Engineer: The site on SufE, an iron-sulfur cluster assembly protein from the Terrabacteria group, mixes greasy and charged helical side chains with a cysteine-bearing loop. How does a 72-residue minibinder cover the grease while satisfying the polar groups?

The target sequence is MDLKTLYREVIMDHYKYPKHKGLLNDETYLTVQLNNPTCGDDLIVQLLVENGVIKDLRQQGKGCSICCASASVAASTLIGLTIDKALETILEFYEMIKGEPFDQQLMDGDVLAFQSVHQFPARIKCATLAWKAYEKGLLPLKGDTHHG

The starting binder is NEFKKRFAKLFDEVIMMEQTGAGAAFMDTFHKLMDLLIEARDNGSEEALEEAEEIFADVKKEHPKEYKEYFQ

Predicted structure:
Amino acid sequence: MDLKTLYREVIMDHYKYPKHKGLLNDETYLTVQLNNPTCGDDLIVQLLVENGVIKDLRQQGKGCSICCASASVAASTLIGLTIDKALETILEFYEMIKGEPFDQQLMDGDVLAFQSVHQFPARIKCATLAWKAYEKGLLPLKGDTHHG
Amino acid sequence: NEFKKRFAKLFDEVIMMEQTGAGAAFMDTFHKLMDLLIEARDNGSEEALEEAEEIFADVKKEHPKEYKEYFQ
């Protein structure tokens, strides 16, 4: 399967059947909102981290198809990881999406669909928005193992 | 296959135009285009693909600068 075919399939599947979509009314979740004014993307994410492990991620927003699909892929990729592993994975995603060498142990599955995005700088912002939102939520928790 | 070629061309053009100012200004239109493209893929619907092509043709007429910048 070539990268263009993978890209189209992943975008459409995650747009139609987004993973971890929908916010919860639960005060134990950390909430982060980011937007991309150039493209009109507006995204809210929620993180539940316990004992340094990501137990759940939620996402809800509006915007372009790439942003919506990337938000779904990001949640599916980062759930279950430790904070440090998730932050490492996010940084690897940024390298991959810029067209730089990346660690194939960290970047596999649907996330690989975004490799071609570097050819179009406008797509990079849309594709990274959710990953930046989760990063913003995770950075203050780094080293914290007693988060409830 | 002509259906698959038309589909791939339209999908790529729709996604690219969505990333321009046209995408922000006409977000509901681009969401409808994506729904039609998904229907075309899932059901082999010639009708959905034709409707998507017609809607996108109107988008191109309203935003010729954005289209020319990315597809020429």
């Amino acid at each position: 399967m070539d990268l263009k075919t993978l890209y189209r399939e992943v975008i459409m599947d995650h747009y139609k059947y987004p993973k971890h979509k929908g916010l919860l009314n639960d005060e134990t979740y950390l909430t982060v909102q980011l937007n991309n004014p150039t493209c009109g993307d507006d995204l809210i994410v929620q993180l539940l981290v316990e004992n340094g492990v990501i137990k759940d991620l939620r996402q809800q927003g509006k915007g372009c198809s790439i942003c919506c699909a990337s938000a779904s892929v990001a949640a599916s990729t980062l759930i279950g990881l430790t904070i440090d592993k998730a932050l490492e994975t996010i940084l690897e995603f940024y390298e991959m999406i810029k067209g730089e060498p990346f660690d194939q142990q960290l970047m596999d599955g649907d996330v690989l669909a975004f490799q071609s995005v570097h050819q179009f700088p406008a797509r990079i912002k849309c594709a990274t928005l959710a990953w930046k939102a989760y990063e913003k939520g995770l950075l203050p928790l780094k080293g914290d193992t007693h988060h409830g | 296959n002509e259906f698959k070629k038309r589909f791939a061309k339209l999908f790529d053009e729709v996604i690219m135009m969505e990333q321009t100012g046209a995408g922000a200004a006409f977000m509901d239109t681009f969401h409808k285009l994506m729904d039609l493209l998904i229907e075309a893929r899932d059901n082999g619907s010639e009708e959905a693909l034709e409707e998507a092509e017609e809607i996108f043709a109107d988008v191109k007429k309203e935003h010729p600068k954005e289209y020319k910048e990315y597809f020429q």

Analyst: Its first and third helices face the site. Every structure and outcome here is a computational prediction, with no assay behind it. I'll label the target's residues; all others are the binder's.

Engineer: What does A8L+E18Y do in the opening round?

Analyst: It is predicted to bind far worse than the start, with no reliable pose. In the first helix, Ala8 only grazes target Arg8, but Glu18 lies against target Cys64 and hydrogen-bonds to target Ser65, including its backbone. A bulky tyrosine probably cannot reproduce that carboxylate's bonds, though both replacements could contribute.

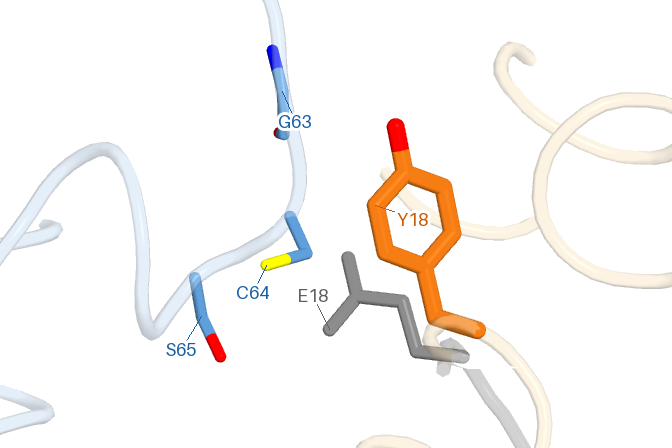
E18Y beside target Gly63, Cys64 and Ser65, with the old side chain gray, the new one orange and target residues blue. The close-ups each come from a single predicted structure, whose polar contacts are dashed; the text goes by what most predictions agree on, which may be fewer bonds.

Engineer: And D12Y+R41M?

Analyst: Predicted affinity falls sharply, again without a dependable pose. Asp12 in the first helix forms a salt bridge with target Arg8, while Arg41 in the third bridges target Glu9 and Asp13. Neutral side chains cannot supply those charge pairs.

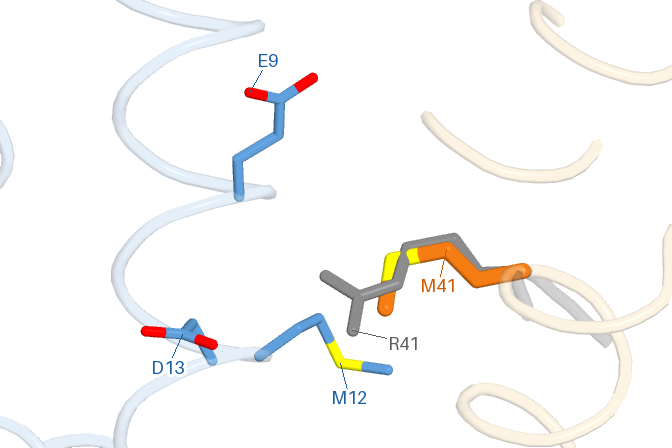
R41M near target Glu9, Met12 and Asp13.

Engineer: What about F11V+I15F, both in the first helix?

Analyst: The pair scores below the start. Valine keeps Phe11's contacts with target Arg8 and Met12 but no longer reaches target Ile11. Phe15 abandons Ile15's partner, target Ile66, for target Tyr7, Arg8, Ile11 and Met12. Moving the ring along the helix apparently fits less well.

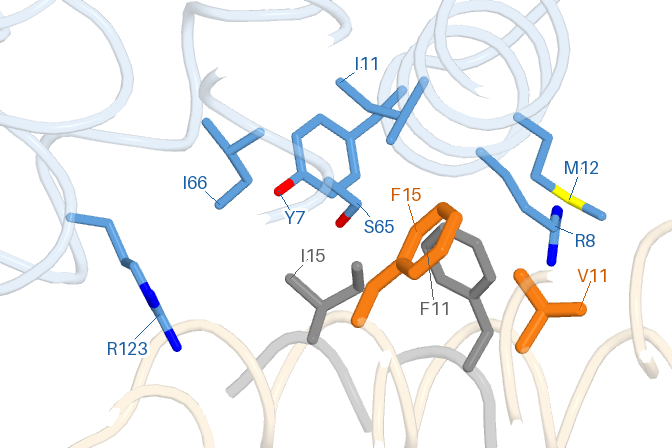
F11V+I15F among target Tyr7, Arg8, Ile11, Met12 and Ile66.

Engineer: How does F26K+D35E fare?

Analyst: Predicted affinity rises, making this the best design so far, and both replacements carry forward. Loop position 26 has no lasting target contact with either side chain, and position 35 in the third helix only brushes target Tyr15 before and after. The contacts don't explain the gain.

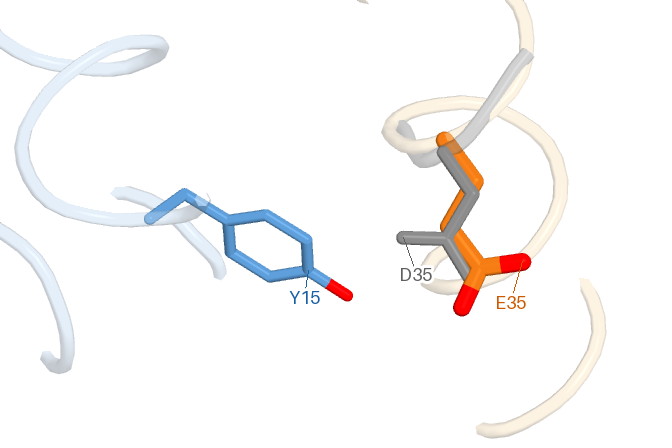
D35E beside target Tyr15.

Engineer: On that background, what about M27R+L37F in the third helix?

Analyst: The modelled interaction gets stronger, so both stay in the best design so far. Met27 rests against target Gly40 and Gly63. Arg27 keeps the latter contact and hydrogen-bonds to the backbone of target Cys39 and Gly63, plausibly because exposed carbonyls welcome its donors. Position 37 skims target Met12 either way. Elsewhere, Met34 gains target Ile11 and Met12, and His31 gains a backbone hydrogen bond with target Tyr15. The credit belongs to the pair.

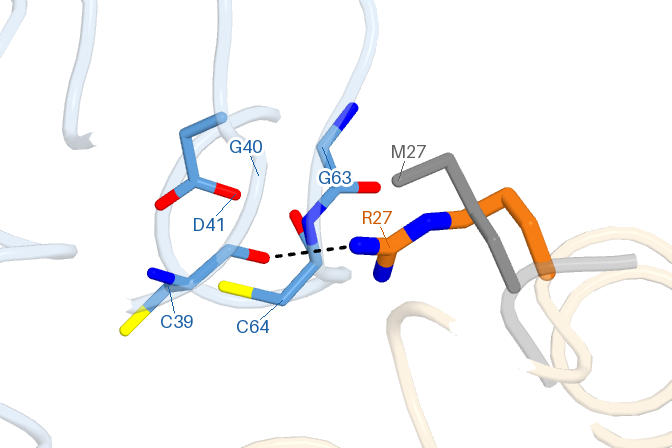
M27R near target Cys39, Gly40 and Gly63.

Engineer: What happens with A8L+R41K?

Analyst: It is predicted to bind worse than the best design so far. Leu8 now packs against target Arg8, but Lys41 bridges only target Glu9, dropping target Asp13. Arginine's broad guanidinium group probably spans two acids more easily than lysine's amine. Met34 and Ile38 also lose some hydrophobic contact.

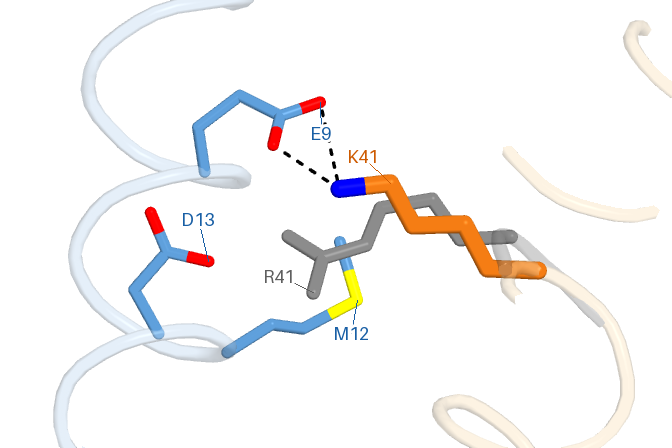
R41K with target Glu9, Met12 and Asp13.

Engineer: And I15V+R27D?

Analyst: That is predicted to impair binding. Val15 still meets target Ile66, whereas Asp27 loses Arg27's hydrogen bonds and has no stable partner. A short carboxylate cannot donate to backbone carbonyls, a likely cause, although the smaller valine may contribute.

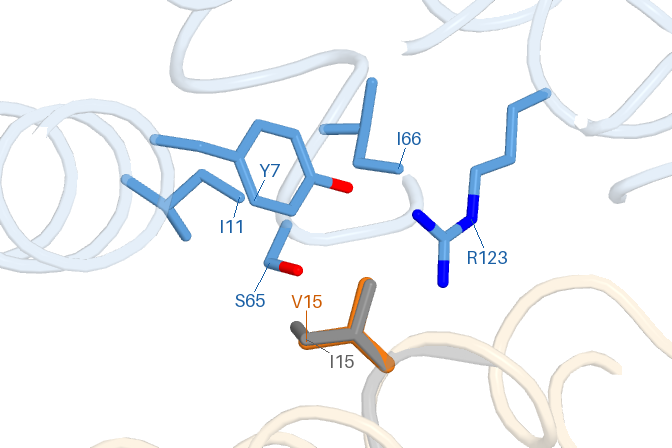
I15V near target Ile11 and Ile66.

Engineer: How about the third-helix neighbours, R41N+D42E?

Analyst: The modelled interaction gets much weaker. Glu42 preserves Asp42's salt bridge with target Lys16. Asn41, short and neutral, loses both of arginine's bridges and hardly reaches target Met12, making it the likelier culprit.

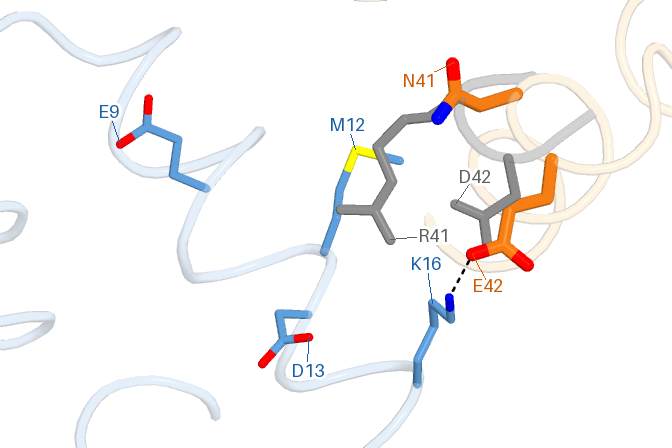
R41N+D42E near target Glu9, Met12, Asp13 and Lys16.

Engineer: What comes of M34G+R41K?

Analyst: It scores far below the best design so far. Met34, in the third helix, covers target Ile11, Met12 and Tyr15. Glycine leaves that patch largely bare and may loosen the helix. Lys41 again bridges target Glu9 alone, and also loses its packing against target Met12.

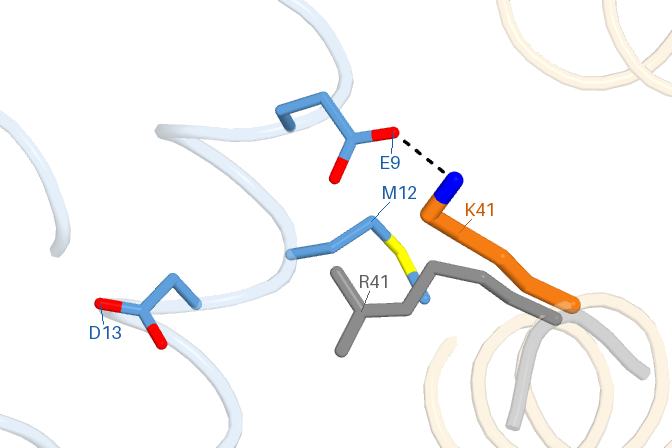
R41K alongside target Glu9, Met12 and Asp13.

Engineer: And two tyrosines, E18Y+E35Y?

Analyst: Predicted affinity falls steeply, and no trustworthy pose emerges. In the best design so far, Glu35 leans on target Tyr15 and Glu18 bonds to target Ser65. Both rounds containing Tyr18 lose the pose, which points toward that replacement without isolating it.

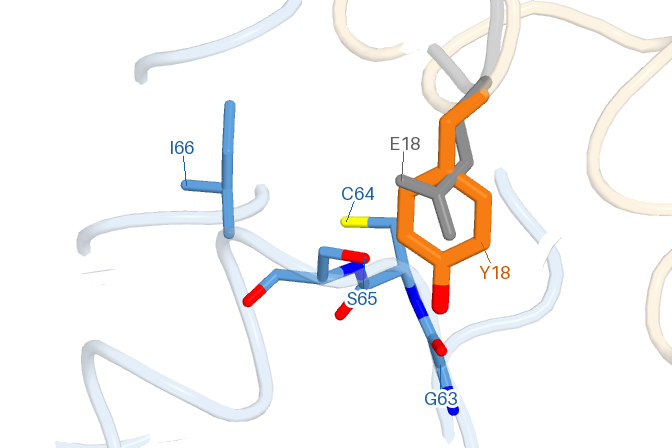
E18Y near target Cys64 and Ser65, with the variant laid onto the earlier design's pose.

Engineer: What does N1G+M16A do?

Analyst: Predicted binding stays about level, and neither replacement is kept. Position 1, in the terminal loop, remains without a regular target partner. In the first helix, Ala16 gives up methionine's contact with target Phe120 and just brushes target Arg123, so that packing seems dispensable.

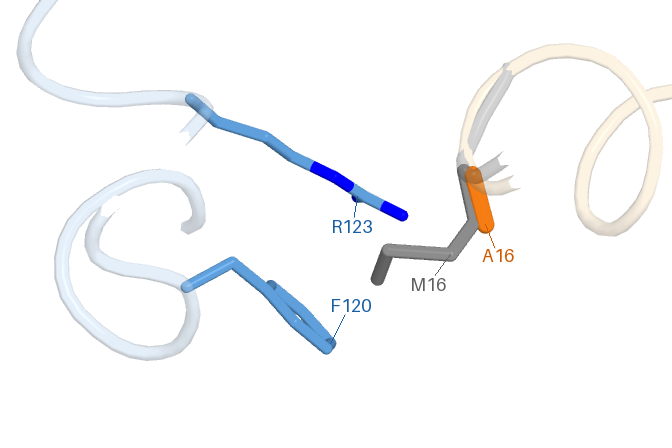
M16A near target Phe120 and Arg123.

Engineer: What about R41K+D42E, which preserves both charges?

Analyst: It is predicted to bind much worse. Glu42 holds target Lys16, but Lys41 now bridges neither acid. In the first helix, Phe7, Phe11 and Ile15 each lose a hydrophobic contact, despite new contacts with target Lys4 and Tyr7. Side-chain shape appears to matter alongside charge.

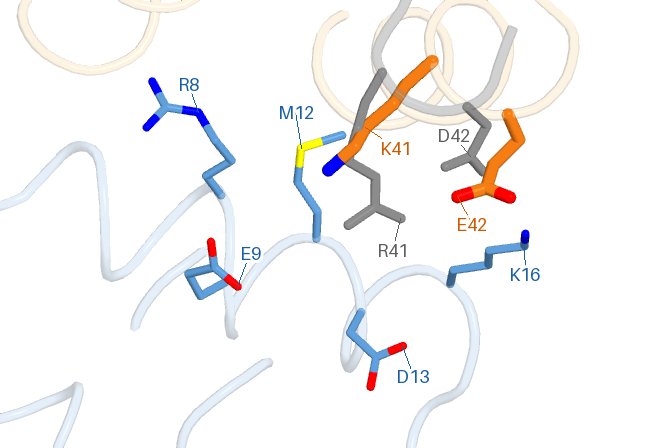
R41K+D42E near target Glu9, Met12, Asp13 and Lys16.

Engineer: How does M16D+E18I turn out?

Analyst: It scores far below the best design so far, with no credible pose. Isoleucine's side chain cannot make Glu18's hydrogen bonds to target Ser65. Aspartate puts a charge where methionine meets target Phe120, which could be costly even though alanine is tolerated.

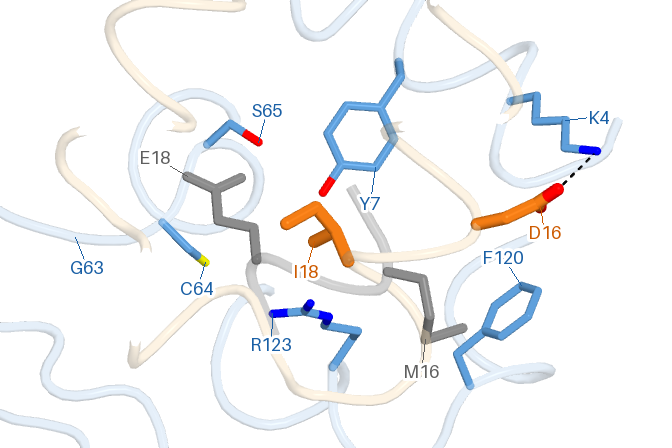
M16D+E18I near target Cys64, Ser65, Phe120 and Arg123.

Engineer: And E18D+I38T?

Analyst: The modelled interaction gets far weaker. Asp18 retains the hydrogen bonds to target Ser65, though with less packing. Ile38, in the third helix, sits against target Met12, Tyr15 and Lys16, while the smaller, polar threonine only grazes the first. Asp42's salt bridge and His31's hydrogen bond also vanish. Lost packing at 38 may be responsible, or the shorter acid may pull the binder out of position.

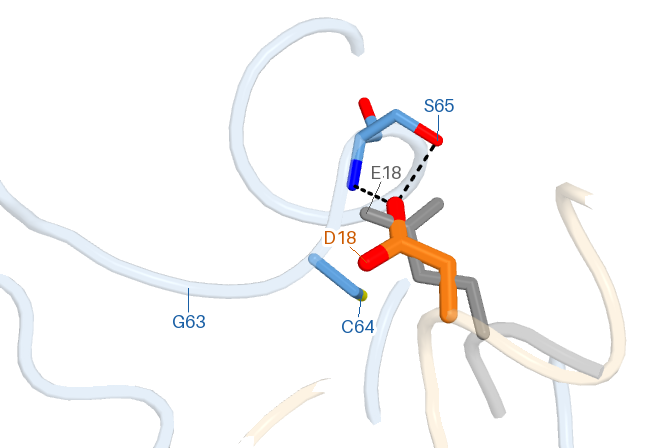
E18D beside target Gly63, Cys64 and Ser65.

Engineer: What is the effect of D12S+D42N?

Analyst: The pair is predicted to impair binding severely. Ser12 loses the salt bridge to target Arg8, and Asn42 loses the one to target Lys16. Polarity without charge seems insufficient opposite these basic residues, though the two costs cannot be separated.

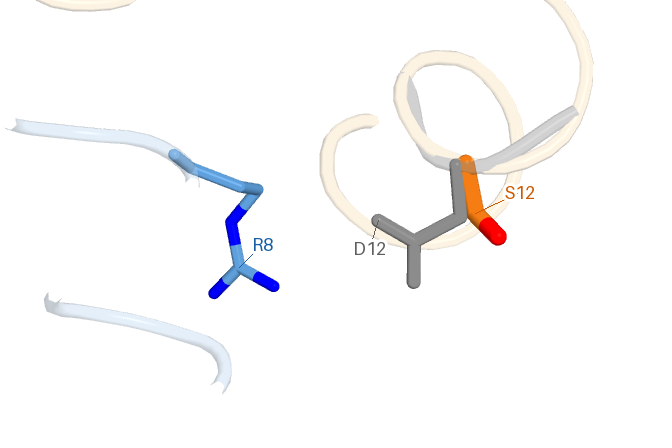
D12S beside target Arg8.

Engineer: And F11L+F37Q?

Analyst: Predicted affinity falls a long way. Leu11 keeps target Arg8 and Met12 but trades target Ile11 for target Glu9, a poorer match for a greasy side chain. Gln37, like phenylalanine, scarcely meets target Met12. Arg27 and His31 each lose a hydrogen bond and Met34 loses target Ile11, suggesting that one or both rings help seat the helices.

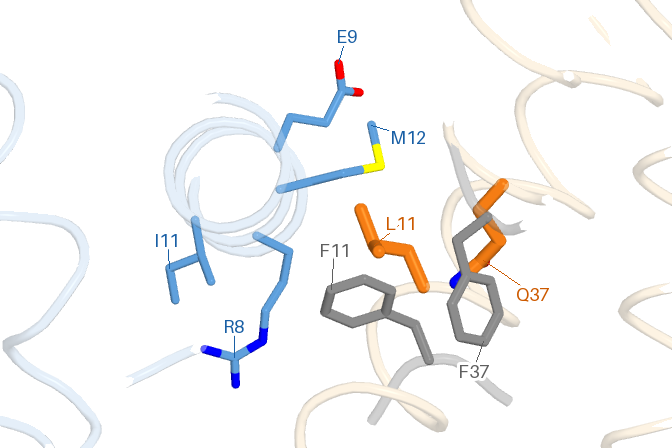
F11L+F37Q near target Arg8, Glu9, Ile11 and Met12.

Engineer: Which design comes out best overall?

Analyst: The one carrying F26K+M27R+D35E+L37F. It is predicted to bind better than the start, with a confidently modelled interface.

Its sequence is NEFKKRFAKLFDEVIMMEQTGAGAAKRDTFHKLMELFIEARDNGSEEALEEAEEIFADVKKEHPKEYKEYFQ

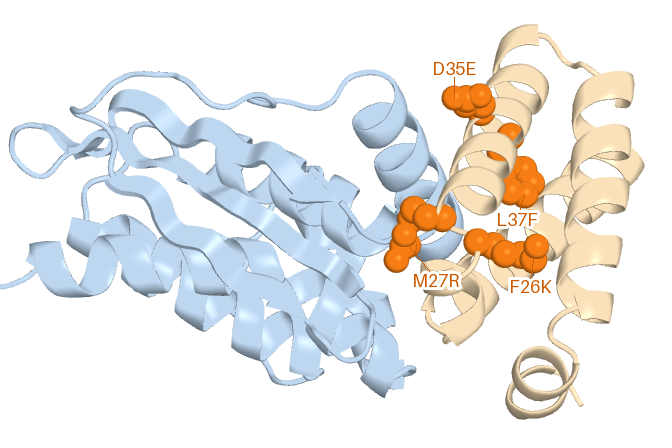
The whole final complex, with the target pale blue, the binder pale orange and side chains differing from the start as orange spheres.

Engineer: So what does this target want from a binder?

Analyst: With the caution that replacements always come in pairs, the predictions favor hydrophobic cover over target Ile11, Met12 and Tyr15, supplied by Phe11, Met34 and Ile38, with Ile15 against target Ile66. Around that, they favor Asp12 opposite target Arg8, an acid at 42 opposite target Lys16, and Arg41 spanning target Glu9 and Asp13. Glu18 supplies hydrogen bonds to target Ser65, and Arg27 to the backbone of target Cys39 and Gly63. Position 16 has some room to shrink. The predictions argue against shrinking the central hydrophobic residues, neutralizing the salt bridges, placing an acid at 27, or giving up Glu18 or Arg41, even for side chains of the same charge.